Student: The target is a DUF6673 domain-containing protein from the Terrabacteria group.

Target sequence: MIEINGIKLEADFMDADFIGQYEDATRHLQQHALAQKVKHYDSLKEGYLEQIKVVNLYFNEIFGEGTADKIFAGKEKNLMAHLQAVATLTDWGNAEKKRLNDFTNKYTQRQAAQVQRQKAQMAGLVFHGKK

Starting nanobody, numbered sequentially: QVQLQESGGGLVQPGGSLRLSCAASGSTISTHLMGWYRQAPGKQREQVATIFLNFFFQYADSVKGRFTISRDNAKNTVYLQMNSLKPEDTAVYYCNAFPLGPSRPGPTSWGQGTQVTVSS

Co-folded model of the target and the binder:
């Protein structure tokens, strides 16, 4: 669950359907960015509006049609508001990734430490001998 | 509080290339709006290029097609590749980090700048 501009959005990093939509939308956002590197805009306004369209598609793809209309109501043409919304979602996604990685690393570190203790114990037996 | 250190400036002939680096420390820059600005003697500081995540790029008209901004999140670093350099590009180049999001309403951070000089 995340909240943007007072609108609560269902977000579950551990749900396979949600994470699939999130990954797909993020890939499409990056594809739009690559296309924009070569595009000419006649004005700042034109450039802002194109970026706003890309952000709207991103949120609608993740959370469903109509989402961007809700979260950007009253700010429809404000570029900064759109970039800030993407930052909020990105920070949430990074925090979820970190929580998963931290859990996995603790488990992996416990197993590695146990293996090292077993190896050290076996090495000690070889060096200190048997009678 | 992001701290920024620029490098890669120098003296180059017209038509040459330089790559500027901006190393960030103290915080990750993953959701900062990062940018390069420049200031020539007697002029106001002007935007050269900005980047946010991997989808938002903005360039000054005078550098489009010649300069490329990029980032390496693993190194917490932003780059400016400058090709086909002209004497008009001579300036001190500054890196800037602007925090986005309501939970991070800090001031912008500036580096100390790196000199780029383009002369024959």
């Amino acid at each position: 669950m995340i909240e943007i501009n007072g609108i609560k959005l269902e977000a579950d990093f551990m749900d396979a359907d949600f994470i699939g939509q999130y990954e797909d939308a993020t890939r499409h956002l990056q594809q739009h960015a690559l296309a924009q590197k070569v595009k000419h805009y006649d004005s700042l306004k034109e450039g802002y509006l194109e970026q706003i369209k890309v952000v709207n598609l991103y949120f609608n793809e993740i959370f469903g049609e109509g989402t961007a209309d809700k979260i950007f109501a009253g700010k429809e043409k404000n570029l900064m508001a759109h970039l800030q919304a993407v930052a909020t979602l990105t920070d949430w996604g990074n925090a979820e990734k970190k929580r998963l990685n931290d859990f996995t690393n603790k488990y992996t570190q416990r197993q590695a430490a146990q293996v090292q203790r077993q190896k050290a114990q076996m090495a000690g037996l070889v060096f200190h001998g048997k009678k | 509080q992001v701290q920024l250190q620029e490098s890669g400036g120098g003296l180059v002939q017209p038509g040459g290339s330089l790559r500027l680096s901006c190393a960030a420390s103290g915080s990750t820059i993953s959701t900062h709006l990062m940018g390069w600005y420049r200031q020539a003697p007697g002029k106001q500081r002007e935007q050269v290029a900005t980047i946010f995540l991997n989808f938002f790029f903005q360039y000054a008209d005078s550098v489009k097609g010649r300069f490329t901004i990029s980032r390496d999140n693993a190194k917490n670093t932003v780059y400016l590749q400058m090709n086909s350099l002209k004497p008009e590009d001579t300036a001190v180049y500054y890196c800037n980090a602007f925090p986005l999001g309501p939970s991070r309403p800090g001031p912008t951070s500036w580096g100390q700048g790196t000199q780029v000089t383009v002369s024959s």

Tutor: All the structures and binding changes here are computed by a model, not measured.

Student: What does F52Y in the binder's CDR2 do to binding?

Tutor: It greatly weakens predicted binding. F52 rests against the target's helical residues L83, V86 and A87, whereas the tyrosine variant cannot be placed reliably. The added hydroxyl probably suits this nonpolar patch poorly, so F52 stays.

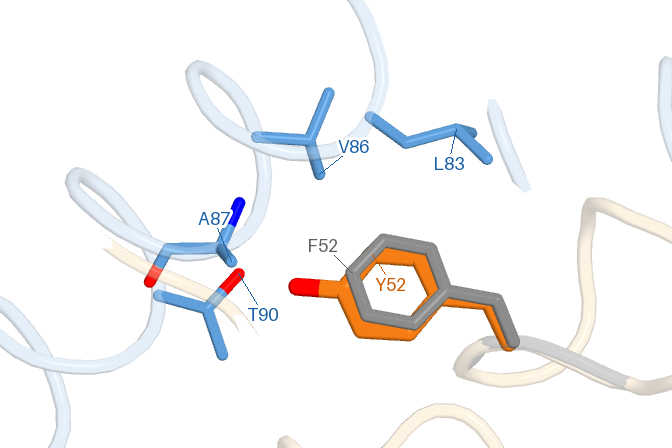
F52Y beside target L83, V86, A87 and T90, with the old side chain gray, the new one orange and target residues blue. Throughout, dashed lines are the polar contacts of just the one model drawn; the discussion ignores those that don't recur across predictions.

Student: Where does T31N+L100W land relative to the starting design?

Tutor: Far below it in the predictions. T31 in CDR1 contacts target A87, T90 and D91 and hydrogen-bonds to D91, while L100 in CDR3 lies against target M80. The variant has no dependable binding position, and either substitution could be responsible.

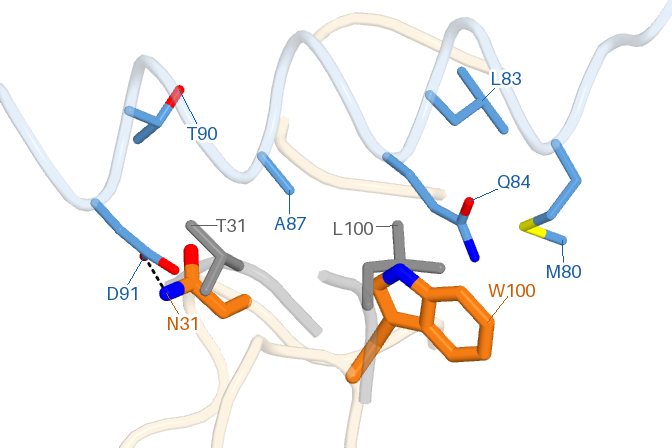
T31N+L100W near target M80, A87, T90 and D91.

Student: Predict the consequence of F56K for target engagement.

Tutor: Probably much weaker engagement. The F56 ring in CDR2 sits against target Q51, L79 and L83. With lysine the model finds no convincing arrangement, perhaps because a charged, flexible chain is a poor partner for two leucines.

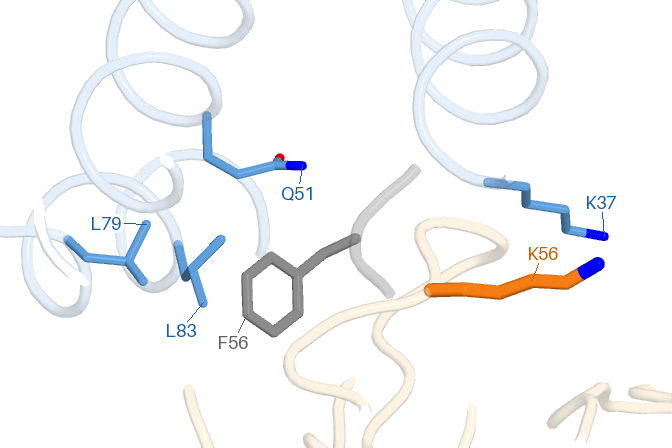
F56K overlaid on the earlier design's pose, near target Q51, L79 and L83.

Student: Does F56I+G101P loosen the binder's hold?

Tutor: Yes, the predicted hold is greatly reduced, and the binding position becomes uncertain. Isoleucine keeps position 56 nonpolar but removes the ring, while proline stiffens CDR3 where G101 only grazes target Q84. Their effects cannot be separated here.

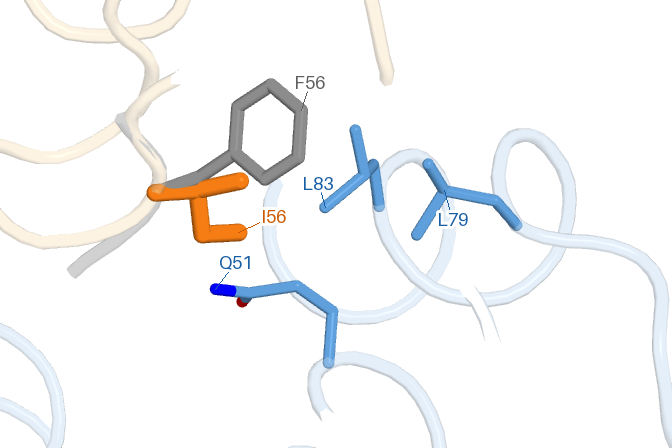
F56I overlaid on the earlier design's pose, near target Q51, L79 and L83.

Student: Should I expect F56D to boost binding?

Tutor: No, expect a steep decline, with no trustworthy model of the complex. Aspartate is short and negatively charged, so it probably cannot replace the ring's contact with target L79 and L83.

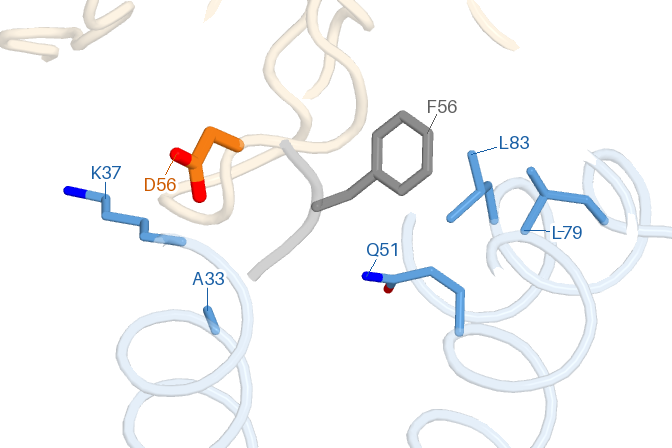
F56D overlaid on the earlier design's pose, near target K37, Q51, L79 and L83.

Student: What does F56V do?

Tutor: It sharply weakens predicted binding and again leaves the placement unresolved. Valine is uncharged, so nonpolar character alone seems insufficient. Spanning target Q51, L79 and L83 may take a larger side chain.

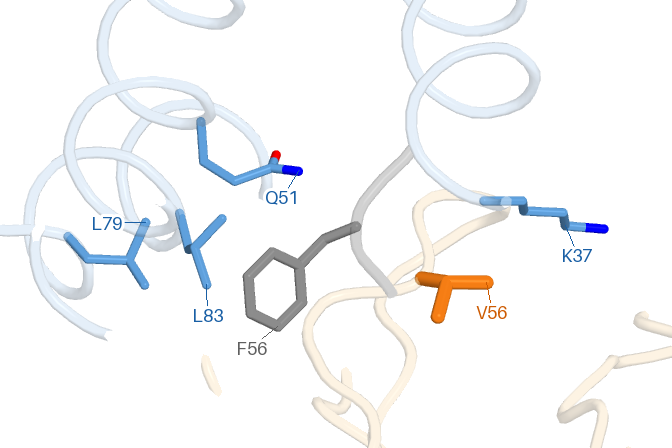
F56V overlaid on the earlier design's pose, near target Q51, L79 and L83.

Student: Where does N54S land?

Tutor: About on par with the starting design in the predictions. N54 in CDR2 only brushes target Q30 and A33. Serine forms a hydrogen bond to Q30, but that brings no clear advantage, and N54 stays.

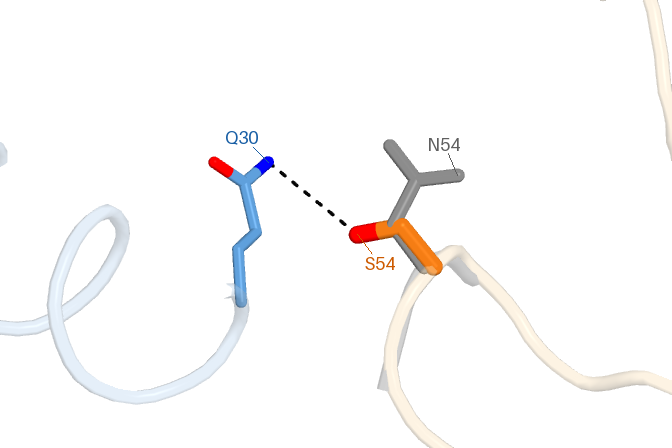
N54S beside target Q30.

Student: What would N54I mean for engagement?

Tutor: Probably weaker engagement, without a reliable binding position. Asparagine's light contacts do little to explain this. Since serine is tolerated, this spot near target Q30 may prefer a small polar residue to a branched nonpolar one.

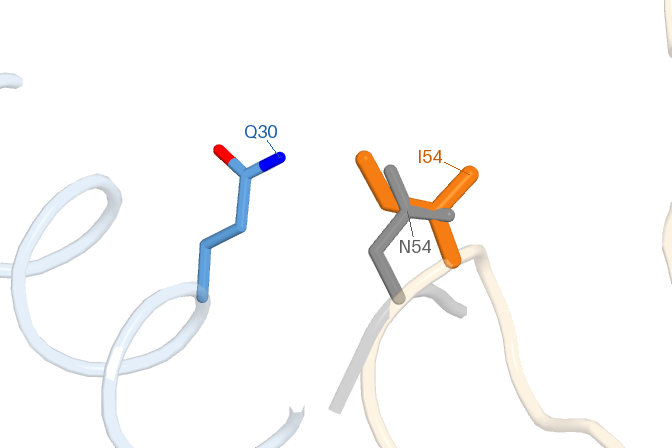
N54I beside target Q30.

Student: Does G101S reduce the hold?

Tutor: No, the predicted hold becomes firmer. Where glycine hardly reaches target Q84, serine contacts A87 and hydrogen-bonds to D91, and the binder's neighboring P102 settles against Q84. A small hydroxyl-bearing side chain seems well matched to the aspartate. This variant becomes the best design so far.

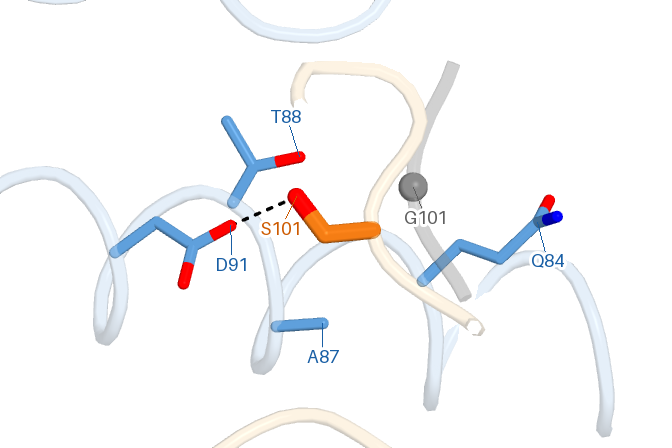
G101S near target Q84, A87, T88 and D91.

Student: Should I expect a boost from adding F55R+F57E?

Tutor: No, expect a large decline. In CDR2, F55 covers target L29, V55, L83 and V86, while F57 just skims A33. With both rings replaced by charges, no credible pose emerges. Arginine may be unwelcome on that nonpolar patch, but neither substitution is isolated.

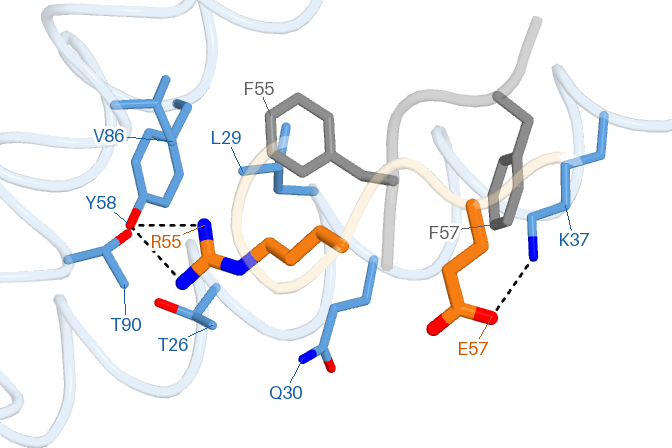
F55R+F57E near target L29, Q30, K37 and V86.

Student: What does P102Y do to binding?

Tutor: It strengthens predicted binding. Proline simply lies against target Q84. Tyrosine keeps that contact, adds a hydrogen bond to Q84 and makes a backbone hydrogen bond with target T88. The binder's S101 also packs against D91, although its L100 leaves M80. The new polar links plausibly outweigh that loss, and the best design so far now carries G101S+P102Y.

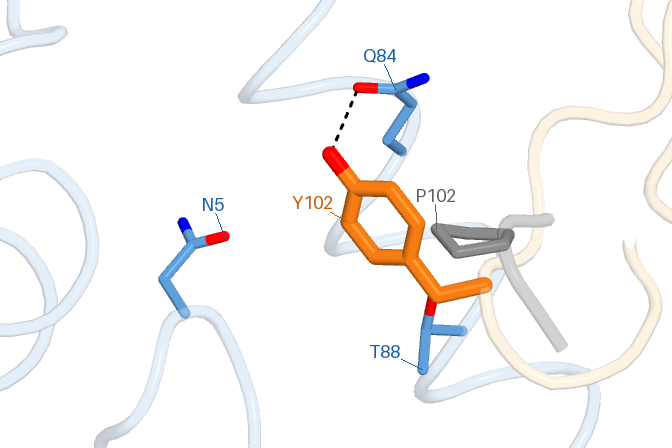
P102Y near target N5, Q84 and T88.

Student: Where does T31Y land relative to that design?

Tutor: Far below it in predicted binding. Tyrosine still touches target A87 and D91, but loses threonine's contact with T90 and its hydrogen bond to D91. The binder's S103 also loses its bond to D91, while its S30 gains one to target N94. The bulky ring probably disturbs the bonding around the aspartate.

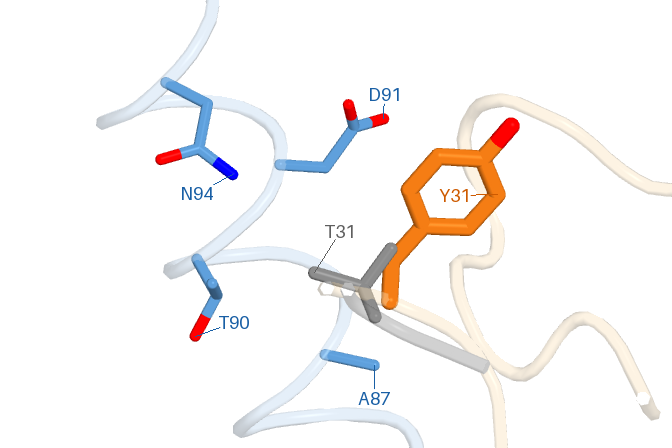
T31Y near target A87, T90, D91 and N94.

Student: Predict the consequence of S101P.

Tutor: Probably much weaker engagement. Proline still contacts target A87 and D91, but has no hydroxyl or backbone NH to donate a hydrogen bond. The binder's S101 and T31 bonds to D91 both disappear. Its CDR2 contacts shift too: F55 trades target V55 and L83 for Q30, and F56 picks up L29 and V55. Touching D91 is apparently no substitute for bonding to it.

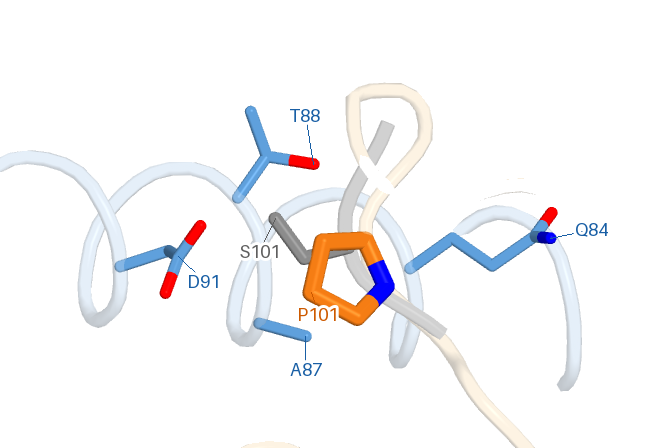
S101P near target Q84, A87, T88 and D91.

Student: Does T31R+L33Y weaken the hold?

Tutor: Yes, the predicted hold is far weaker, and the model cannot settle on a pose. Arginine could in principle pair with target D91, but is much longer than the threonine bonded there. L33 in CDR1 has no consistent target contact to lose. Crowding is possible, though the blame cannot be assigned to either substitution.

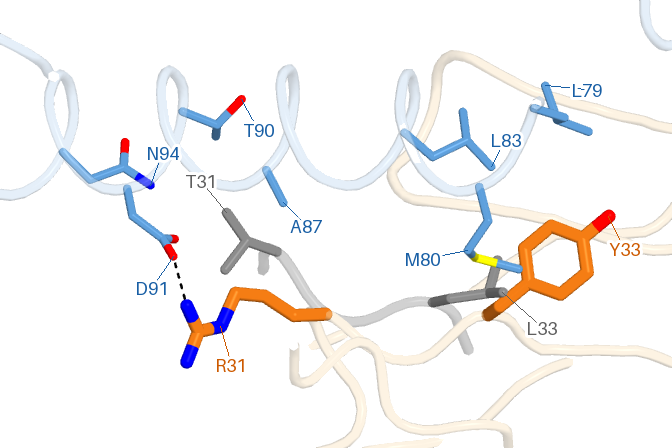
T31R+L33Y near target M80, L83, A87, T90 and D91.

Student: Should I expect F55L+S103R to boost binding?

Tutor: Yes, a boost is predicted. At binder position 55, leucine keeps target L29 and A33, gives up V55 and L83, and adds Q30. The binder's F56 shifts from L79 to V55, its F57 gains a backbone hydrogen bond with Q51, and its Q58 meets Y48.

In CDR3, arginine replaces serine's hydrogen bond to D91 with packing against target T88, D91 and W92. Leucine may let CDR2 settle differently, and arginine's long, positive side chain may suit the surface around the aspartate. Neither gets sole credit, and both join the best design so far.

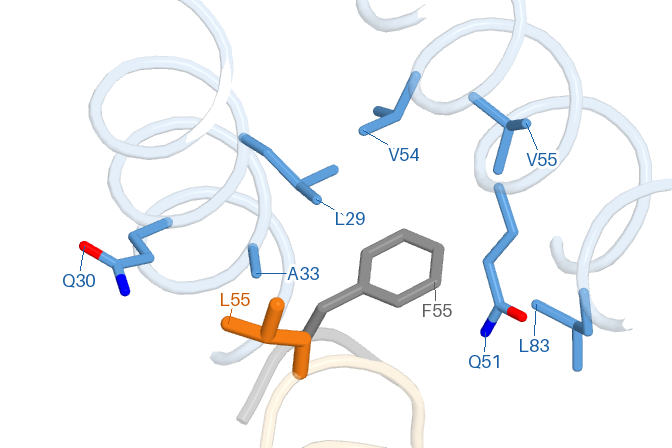
F55L near target L29, Q30, A33, V55 and L83.

Student: What does F56L do on that background?

Tutor: It weakens predicted binding. Phenylalanine packs against target Q51, V55 and L83, while leucine makes only glancing contact with Q51 and L83. The binder's L55 gains a backbone hydrogen bond with Q51 but leaves Q30, F57 loses its bond to Q51, and Q58 leaves Y48. The broad ring seems to support this whole stretch of CDR2, so it stays.

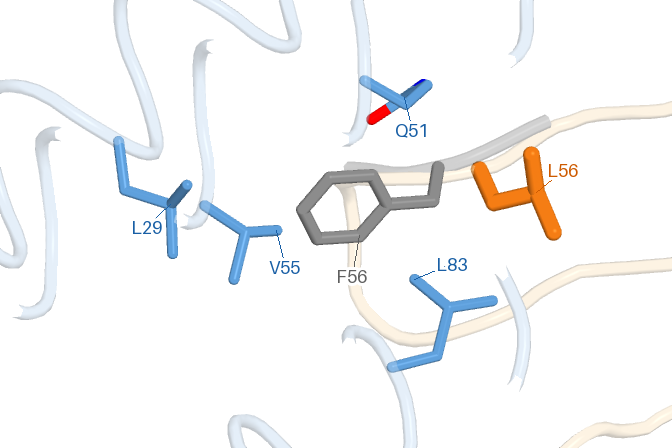
F56L near target L29, Q51, V55 and L83.

Student: Where does T31S land?

Tutor: Below the best design so far in the predictions. Serine keeps the hydrogen bond to target D91 and the contact with A87, but no longer packs against T90 or D91. The binder's S30 gains a bond to N94, while its F57 and Q58 lose their bonds to Q51, and Q58 separates from Y48. Threonine's methyl group probably helps seat the binder, though the local contacts don't explain those distant losses.

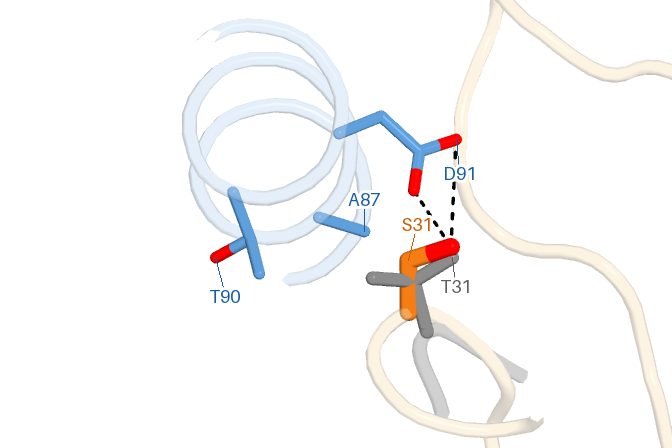
T31S near target A87, T90 and D91.

Student: Which design comes out best overall?

Tutor: The one with F55L+G101S+P102Y+S103R. It is predicted to bind far better than the starting nanobody, and its interface is modelled with confidence.

Final sequence: QVQLQESGGGLVQPGGSLRLSCAASGSTISTHLMGWYRQAPGKQREQVATIFLNLFFQYADSVKGRFTISRDNAKNTVYLQMNSLKPEDTAVYYCNAFPLSYRRPGPTSWGQGTQVTVSS

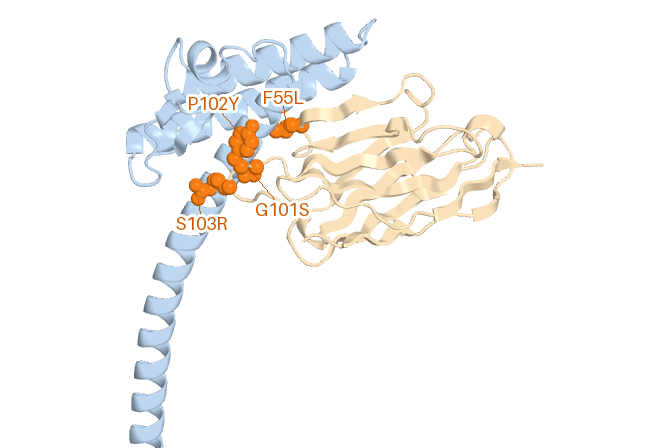
The final complex, with the target pale blue, the binder pale orange and side chains that differ from the start as orange spheres.

Student: What does this target want from a binder?

Tutor: The predictions favor nonpolar packing from CDR2 combined with polar contacts around target D91. In CDR2, they favor phenylalanine at 52, against target L83, V86 and A87, and at 56, against Q51, V55 and L83. Leucine fits at 55, and asparagine or serine at 54. The binder's F57 and Q58 extend the interface to target K37, Y48 and Q51.

Around D91, they favor threonine at binder position 31 and serine at 101, both compact hydrogen-bond donors. Tyrosine at 102 engages target Q84 and T88, and arginine at 103, seen only together with leucine at 55, reaches W92. The binder's R104 forms a salt bridge with D91, while F98 and L100 cover target M80, L83, Q84 and A87, although the variants do not isolate their contributions.

The predictions argue against a hydroxyl on the ring at 52, isoleucine at 54, charged or smaller aliphatic residues at 56, and charges at 55 and 57 together. They also disfavor proline at 101, and either a bulky ring or the loss of the methyl group at 31.